Shaping a minibinder against a But2 domain

The surface the binder covers is a patch of strands bearing greasy side chains, bordered by loops that mix polar groups with rings. It belongs to a ubiquitin 3 binding protein But2 C-terminal domain-containing protein from an unclassified Peniophora.

The target's sequence is: MRTLALTSLTVALPIIALPTTHLRRSNACPADSVLDAPSFTLLALDVADSTVARALTLSGVHNTTVLVANDTDSTPPIAFTMTKGALVSDEASSLIIPTPGGLLEFGDTTSPAAAYCDVYSTSPHGTQYPYTLGVNGDTTSLSICTSSSSNVNVVVFEPTESTSYNQSSCTPVVVHIIQ

The starting binder, a helical chain of 69 residues, is: NNEKEDKKELQIYLAIFMFLLRLYARKNNGGKIDDEIIEKFFEKYKDRFKGREEFFEELKKEAKKRYSQ

A model of the two together, with the target as the first chain:
């Protein structure tokens, strides 16, 4: 094991004669996090004002199902499970590993993307409830932004200049895993 | 300072539990939230705060305060 990226290569059996299972996420989850969690909902709290809370659901935006935020309590929450780092719902499963500026995309797939983790609380008093959603191992890189073409608020990983959402509308959030 | 961090933690849990309480009330009391529904709801979570009973009681107190006004 000889790279800093490790996960990498070569007289050690990583790749050629056997199927390699040496898969690493680009950003490792914190040490006490888990990759499996039973049924839960996702709740986003604004970093600047934790009294602003929004439930996360799935919606179609330009032929892509993505994670969106709802301002009203009238929207029923949807249930997710986490399985080996993938988010799974009855409707769709995590489709891609998000890249900077990307939306959290979901679809009908037999190979859900393992981009997520369930991270223990970062409170100094550290209860095991509630947990925080990590994306690419990071719990602080999510924002909710207004879609450029619809009246929908989308969840964005590491927001940047984009044609899909208005960067100036982006509000940093922490997403909690609520069971 | 620990007092500032404790207040932030309370605010975060309060936001989470207010969300859960609204869901609970929709299923059990026609969406109406009163002290009785709040007590029933918080009893469900009591055991998850073993060792932190004072924090849990303050959380419930804040929930009652916000809906009694």
């Amino acid at each position: 094991m000889r790279t800093l990226a490790l996960t990498s290569l070569t007289v050690a059996l990583p790749i050629i004669a056997l199927p390699t299972t040496h898969l690493r996420r680009s950003n490792a989850c914190p040490a006490d996090s888990v990759l499996d969690a039973p049924s839960f909902t996702l709740l986003a709290l604004d970093v600047a004002d934790s009294t602003v809370a929004r439930a996360l659901t799935l919606s179609g935006v330009h032929n892509t199902t993505v994670l969106v935020a709802n301002d009203t309590d009238s929207t029923p929450p949807i249930a997710f499970t986490m399985t080996k780092g993938a988010l799974v719902s009855d409707e769709a499963s995590s489709l891609i590993i998000p890249t900077p500026g990307g939306l959290l995309e979901f679809g009908d797939t037999t190979s859900p993307a393992a981009a997520y983790c369930d991270v223990y609380s970062t409170s100094p008093h550290g209860t095991q409830y509630p947990y925080t959603l990590g994306v690419n191992g990071d719990t602080t890189s999510l924002s909710i932004c207004t879609s450029s073409s619809s009246n929908v608020n989308v969840v964005v990983f590491e927001p940047t200049e984009s044609t899909s959402y208005n960067q100036s509308s982006c509000t940093p959030v922490v997403v909690h895993i609520i069971q | 300072n620990n007092e500032k961090e404790d207040k932030k933690e309370l605010q975060i849990y309060l936001a989470i539990f207010m969300f859960l309480l609204r869901l609970y009330a929709r299923k059990n009391n026609g969406g109406k939230i009163d002290d009785e529904i709040i007590e029933k709801f918080f009893e469900k979570y009591k055991d998850r705060f073993k060792g932190r009973e004072e924090f849990f009681e303050e959380l419930k107190k804040e929930a009652k305060k916000r809906y009694s006004q």

Every structure and binding outcome here is computed, with no measurement behind it. Each candidate carries a few replacements in the binder and is compared with the template, the best design so far.

What comes of isoleucine 12 to leucine, phenylalanine 19 to tyrosine and arginine 22 to methionine? The old residues meet the target's Leu45, its Leu43 and Ala55, and its Asp73, respectively. The candidate is predicted to bind more weakly. The binder shifts, its Tyr19 hydrogen-bonds to the target's His176, and its Met22 finds no steady partner. The new bond apparently cannot repay the lost salt bridge and disturbed packing.

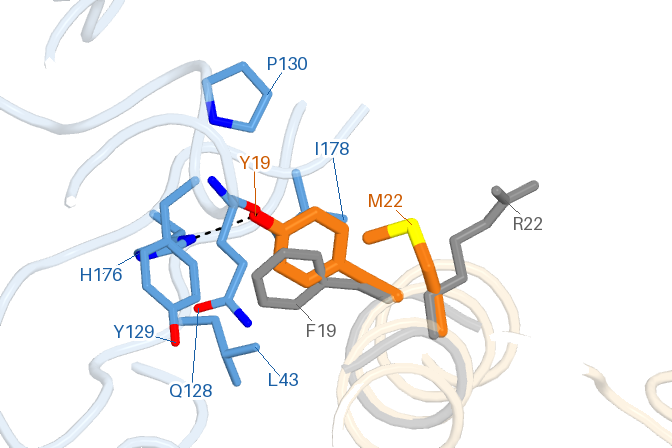
Phenylalanine 19 to tyrosine and arginine 22 to methionine, the old binder laid onto the new pose, with old side chains gray, new ones orange and target residues, including Leu43, His176 and Ile178, blue. Throughout, dashed lines are the polar contacts of just the one model drawn; the description keeps to bonds found in a majority of the models.

How about arginine 22 to aspartate, arginine 26 to tyrosine and arginine 48 to leucine? The first two hold the target's Asp73 by side chain and backbone, while the third grazes its Gln179. The calculation strongly disfavors this candidate and cannot place it reliably. Setting an acid opposite Asp73 may turn attraction into repulsion.

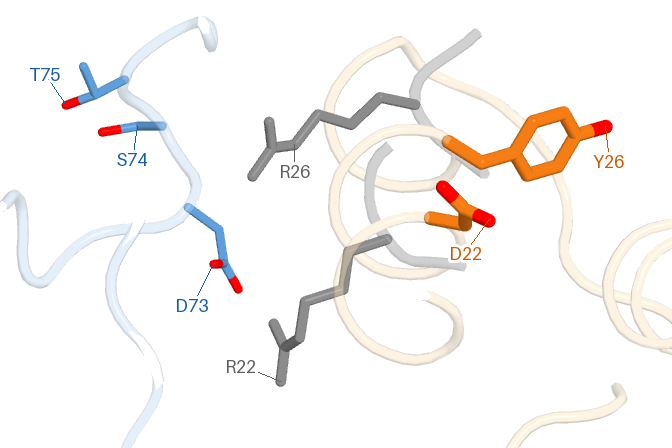
Arginine 26 to tyrosine and arginine 22 to aspartate, laid onto the template's pose near the target's Asp73.

Where do glutamate 5 to tyrosine, aspartate 6 to serine and glutamate 9 to tyrosine lead? These acids touch the target's Pro124, His125 and Ser123, the last two through hydrogen bonds. A much weaker binder is expected. Its placement is uncertain, so contacts cannot explain the result.

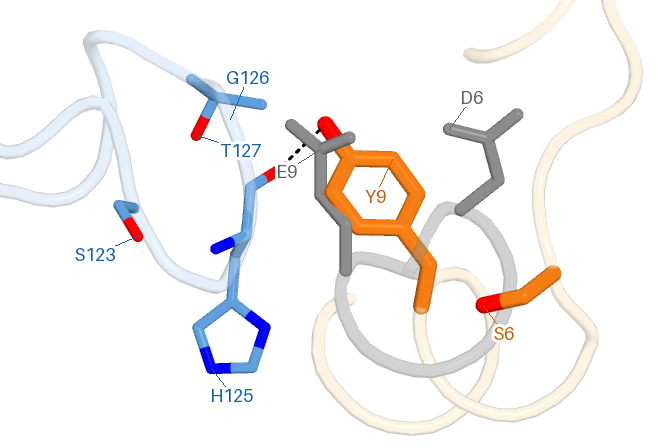
Glutamate 9 to tyrosine and aspartate 6 to serine, with the target's Ser123 and His125.

What if we take alanine 15 to methionine and arginine 22 to methionine? The alanine rests against the target's Leu45, and the arginine pairs with its Asp73. Predicted binding weakens, and no dependable arrangement emerges. Crowding at 15 or the missing charge at 22 could be responsible.

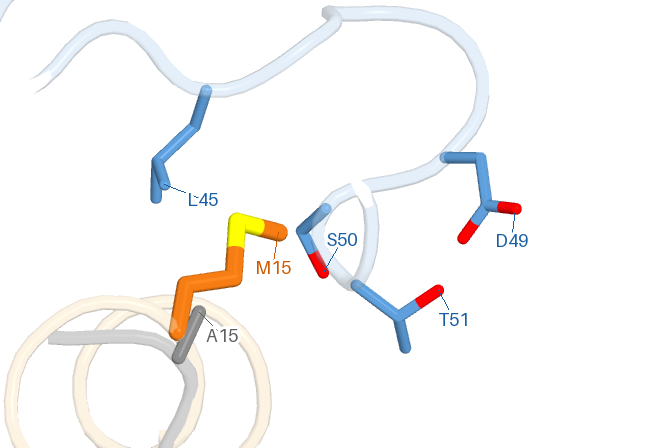
Alanine 15 to methionine, laid onto the template's pose beside the target's Leu45, Ser50 and Thr51.

And alanine 15 to glutamate with phenylalanine 19 to tryptophan? These cover the target's Leu45 and its Leu43 and Ala55. The pair is disfavored by the calculation. The tryptophan keeps both partners and adds the target's Pro77, but the glutamate leaves Leu45 for Thr51, perhaps because a charge suits a greasy neighbor poorly.

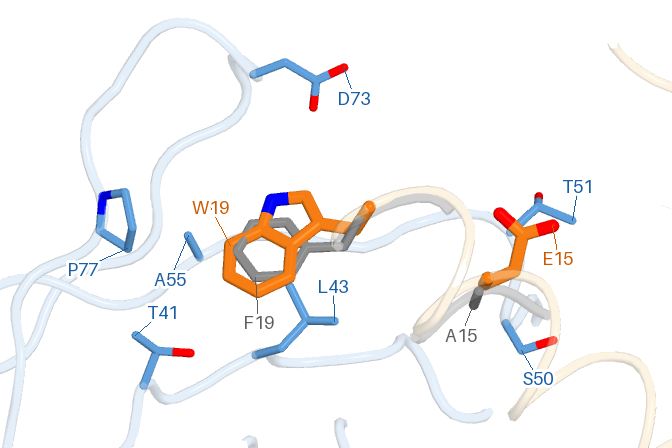
Phenylalanine 19 to tryptophan and alanine 15 to glutamate, with the target's Leu43, Thr51, Ala55 and Pro77.

What follows from glutamine 11 to asparagine, phenylalanine 17 to leucine and tyrosine 45 to phenylalanine? The glutamine skims the target's Ser50 and Thr51, and neither ring has a lasting target contact. This candidate is expected to be a weaker binder. Its Asn11 settles against Thr51, while its Asp6 loses packing with the target's His125. Such small changes leave the cause unclear.

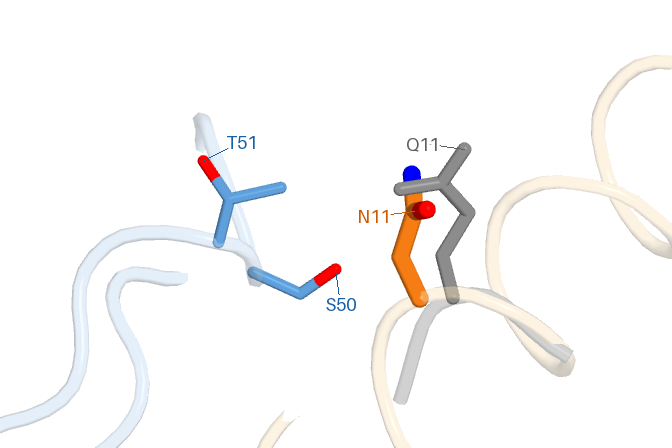
Glutamine 11 to asparagine, beside the target's Ser50 and Thr51.

How does the binder take glutamate 5 to aspartate, arginine 22 to tyrosine and leucine 23 to tyrosine? Their partners on the target are Pro124, Asp73 and Pro77. It is predicted to bind more weakly, with its position unresolved. The salt bridge is again impossible, and two added rings may be hard to accommodate.

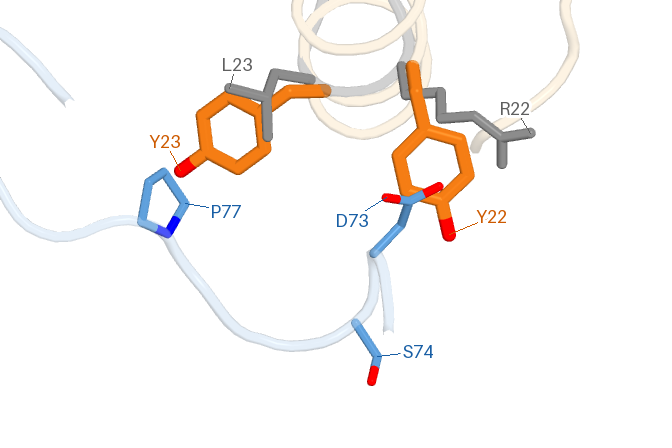
Leucine 23 to tyrosine and arginine 22 to tyrosine, laid onto the template's pose near the target's Asp73 and Pro77.

What about tyrosine 13 to asparagine, arginine 22 to lysine and arginine 52 to aspartate? The tyrosine lies against the target's Tyr129 and Pro130, bonding to the former's backbone. Arg22 pairs with the target's Asp73, and Arg52 touches its His125 and Thr127. The calculation favors this candidate, which becomes the template. Asn13 only brushes Tyr129, but Lys22 keeps the salt bridge, and Asp52 hydrogen-bonds to His125 and the target's Gly126 backbone. A better grip on that loop may outweigh the lost ring.

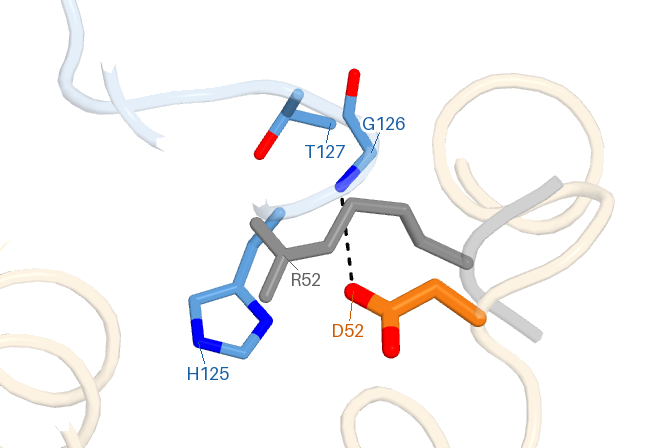
Arginine 52 to aspartate, with the target's His125, Gly126 and Thr127.

What happens with alanine 15 to threonine and arginine 48 to aspartate? The alanine still meets the target's Leu45, and the arginine now shares a backbone hydrogen bond with its Thr127. Binding is predicted to tighten, so both replacements are kept. Thr15 retains Leu45 and bonds to the target's Ser50 backbone, while Asp48 keeps its backbone bond and adds the target's Tyr129. Threonine, with a methyl and a hydroxyl, plausibly suits this border between greasy and polar surface.

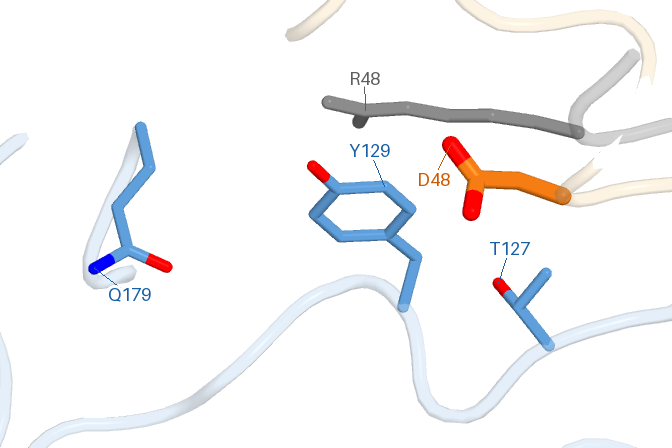
Arginine 48 to aspartate, with the target's Thr127, Tyr129 and Gln179.

Now, what of isoleucine 16 to tryptophan and phenylalanine 49 to serine? The isoleucine sits among the target's Leu45, Pro130, His176 and Ile178, and the phenylalanine touches its Gly126. Far weaker binding is predicted, with no trustworthy placement. Tryptophan may overfill the central site, though the ring removed from 49 could also matter.

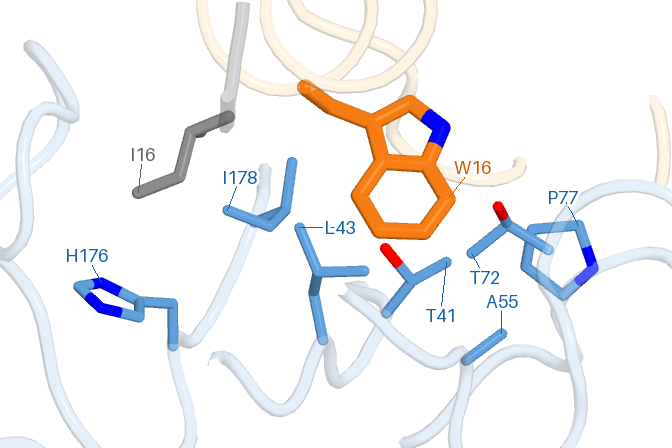
Isoleucine 16 to tryptophan, with the target's Leu43, His176 and Ile178.

How do aspartate 6 to glycine, glutamate 9 to phenylalanine and methionine 18 to valine fare? The acids hydrogen-bond to the target's His125 and Ser123, respectively, and the methionine has no steady partner. A stronger binder is expected, and it takes over as template. Gly6 and Val18 hold nothing on the target, but Phe9 spreads across its Ser123, His125, Thr127, Tyr129 and Pro130. Burying that ring probably helps, although the earlier candidate with tyrosine here shows that a ring is no guarantee.

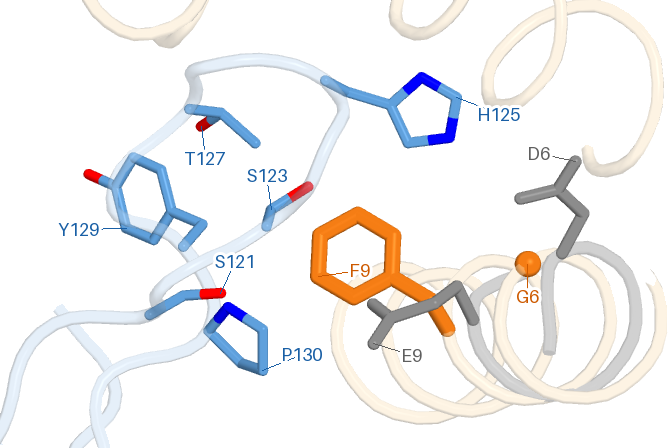
Glutamate 9 to phenylalanine and aspartate 6 to glycine, with the target's Ser123, His125, Thr127, Tyr129 and Pro130.

What do glutamine 11 to glycine and isoleucine 16 to alanine do? The first touches the target's Thr51, the second its Pro130, His176 and Ile178. The candidate is heavily disfavored by the calculation, and its seating is uncertain. Alanine may leave a cavity, and glycine tends to loosen a helix.

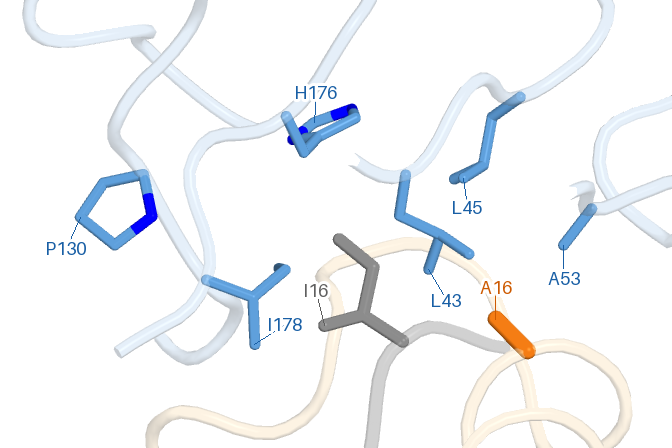
Isoleucine 16 to alanine, with the target's Leu45, Pro130, His176 and Ile178.

What should we expect from asparagine 2 to glutamate and lysine 4 to glutamate? Neither position steadily touches the target. The candidate is predicted to bind more tightly and becomes the template. No new contact explains this, though acids near a helix's start often stabilize it.

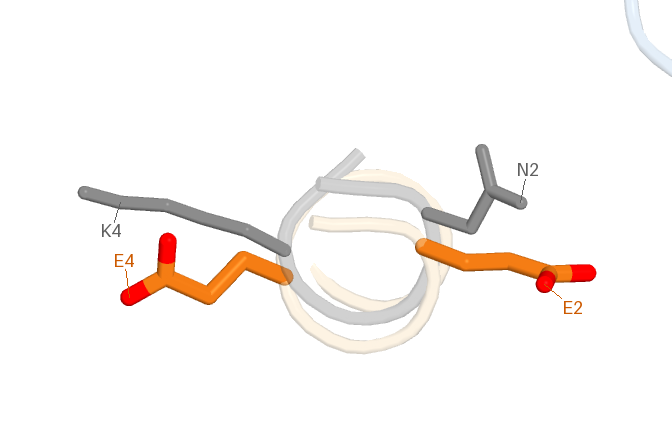
Asparagine 2 to glutamate and lysine 4 to glutamate, with no target residue close enough to draw.

And glutamine 11 to methionine, isoleucine 12 to leucine and phenylalanine 49 to asparagine? In order, they meet the target's Ser50 and Thr51, Leu45 and Pro130, and Thr127 and Tyr129. The prediction is for a much weaker binder. Met11 keeps only Thr51, Leu12 trades Pro130 for Ser50, and Asn49 moves to the target's Gln128. The binder's Phe9 also loses Tyr129, suggesting that the cluster of rings has loosened.

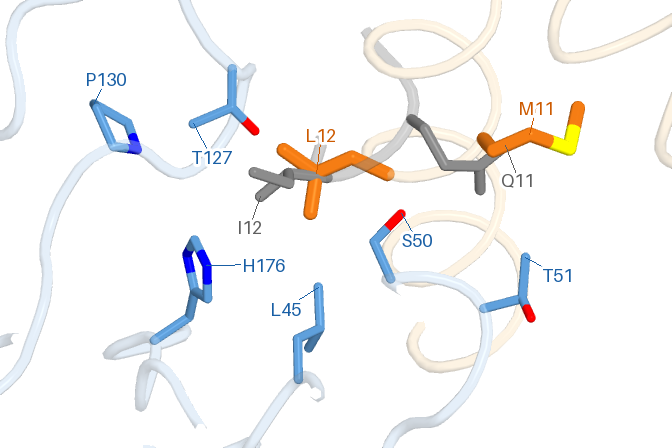
Isoleucine 12 to leucine and glutamine 11 to methionine, with the target's Leu45, Ser50, Thr51 and Pro130.

What results from leucine 20 to isoleucine and leucine 21 to isoleucine? Only the first has a steady partner, the target's Ile178. Predicted binding falls sharply. That contact survives, so the cause may be internal, since side chains that branch near the backbone suit helices less well.

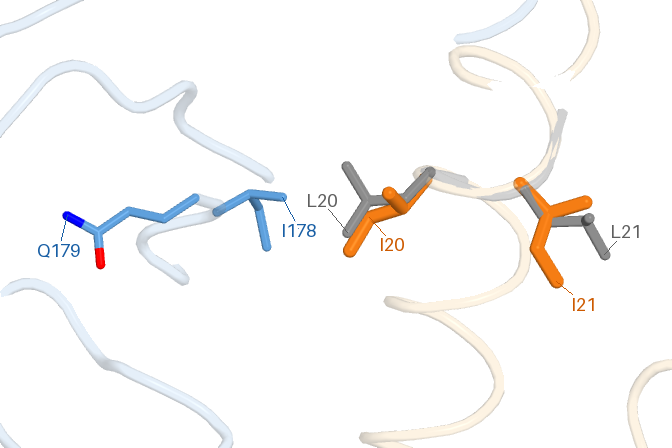
Leucine 20 to isoleucine and leucine 21 to isoleucine, near the target's Ile178 and Gln179.

What about leucine 20 to isoleucine with glutamate 43 to aspartate? The leucine meets the target's Ile178, while the glutamate has no lasting target contact. The calculation disfavors this pairing. Ile20 again keeps its partner, so contacts offer no explanation. Two losses cast suspicion on isoleucine here, though it never appears alone.

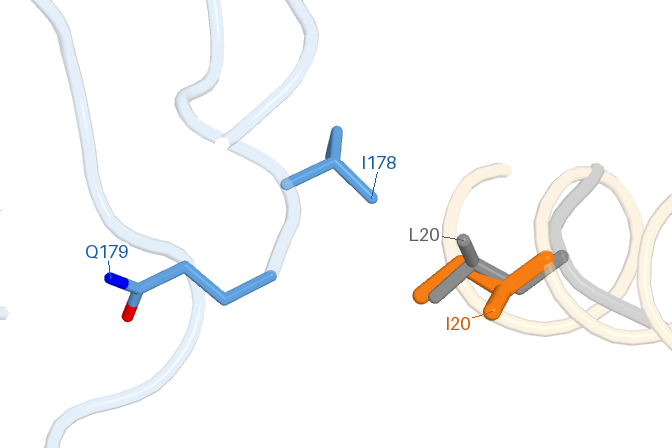
Leucine 20 to isoleucine, with the target's Ile178 and Gln179.

The best design is therefore the template that gained glutamates at 2 and 4. It also carries Gly6, Phe9, Asn13, Thr15, Val18, Lys22, Asp48 and Asp52, and is predicted to bind far more tightly than the start, with a confidently modelled interface.

Its sequence is: NEEEEGKKFLQINLTIFVFLLKLYARKNNGGKIDDEIIEKFFEKYKDDFKGDEEFFEELKKEAKKRYSQ

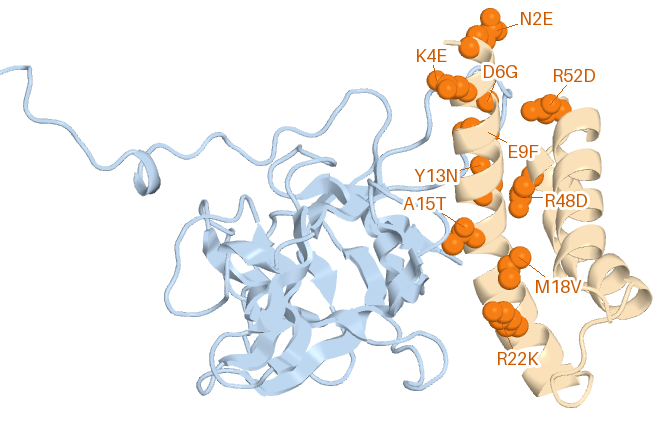
The whole final complex, with the target pale blue, the binder pale orange and side chains that differ from the start as orange spheres.

What, then, does this target want? Because replacements came in groups, no single one has proven credit, but the predictions favor a hydrophobic helix face. The binder's Ile12, Ile16, Phe19, Leu20 and Leu23 cover the target's Leu43, Leu45, Ala55, Pro77, Pro130 and Ile178. At the edge, they favor the binder's Gln11 and small, polar Thr15 beside the target's Ser50 and Thr51. Against the target's loop from Ser123 to Pro130, they favor phenylalanines at binder positions 9 and 49 and aspartates at 48 and 52.

The predictions argue against much larger or smaller residues at binder position 16, long ones at 15, a small polar one at 49, and swapping leucine and isoleucine at 12 or 20. Every candidate without a positive charge at 22 is disfavored, although that residue's salt bridge to the target's Asp73 is not a steady feature of the final model.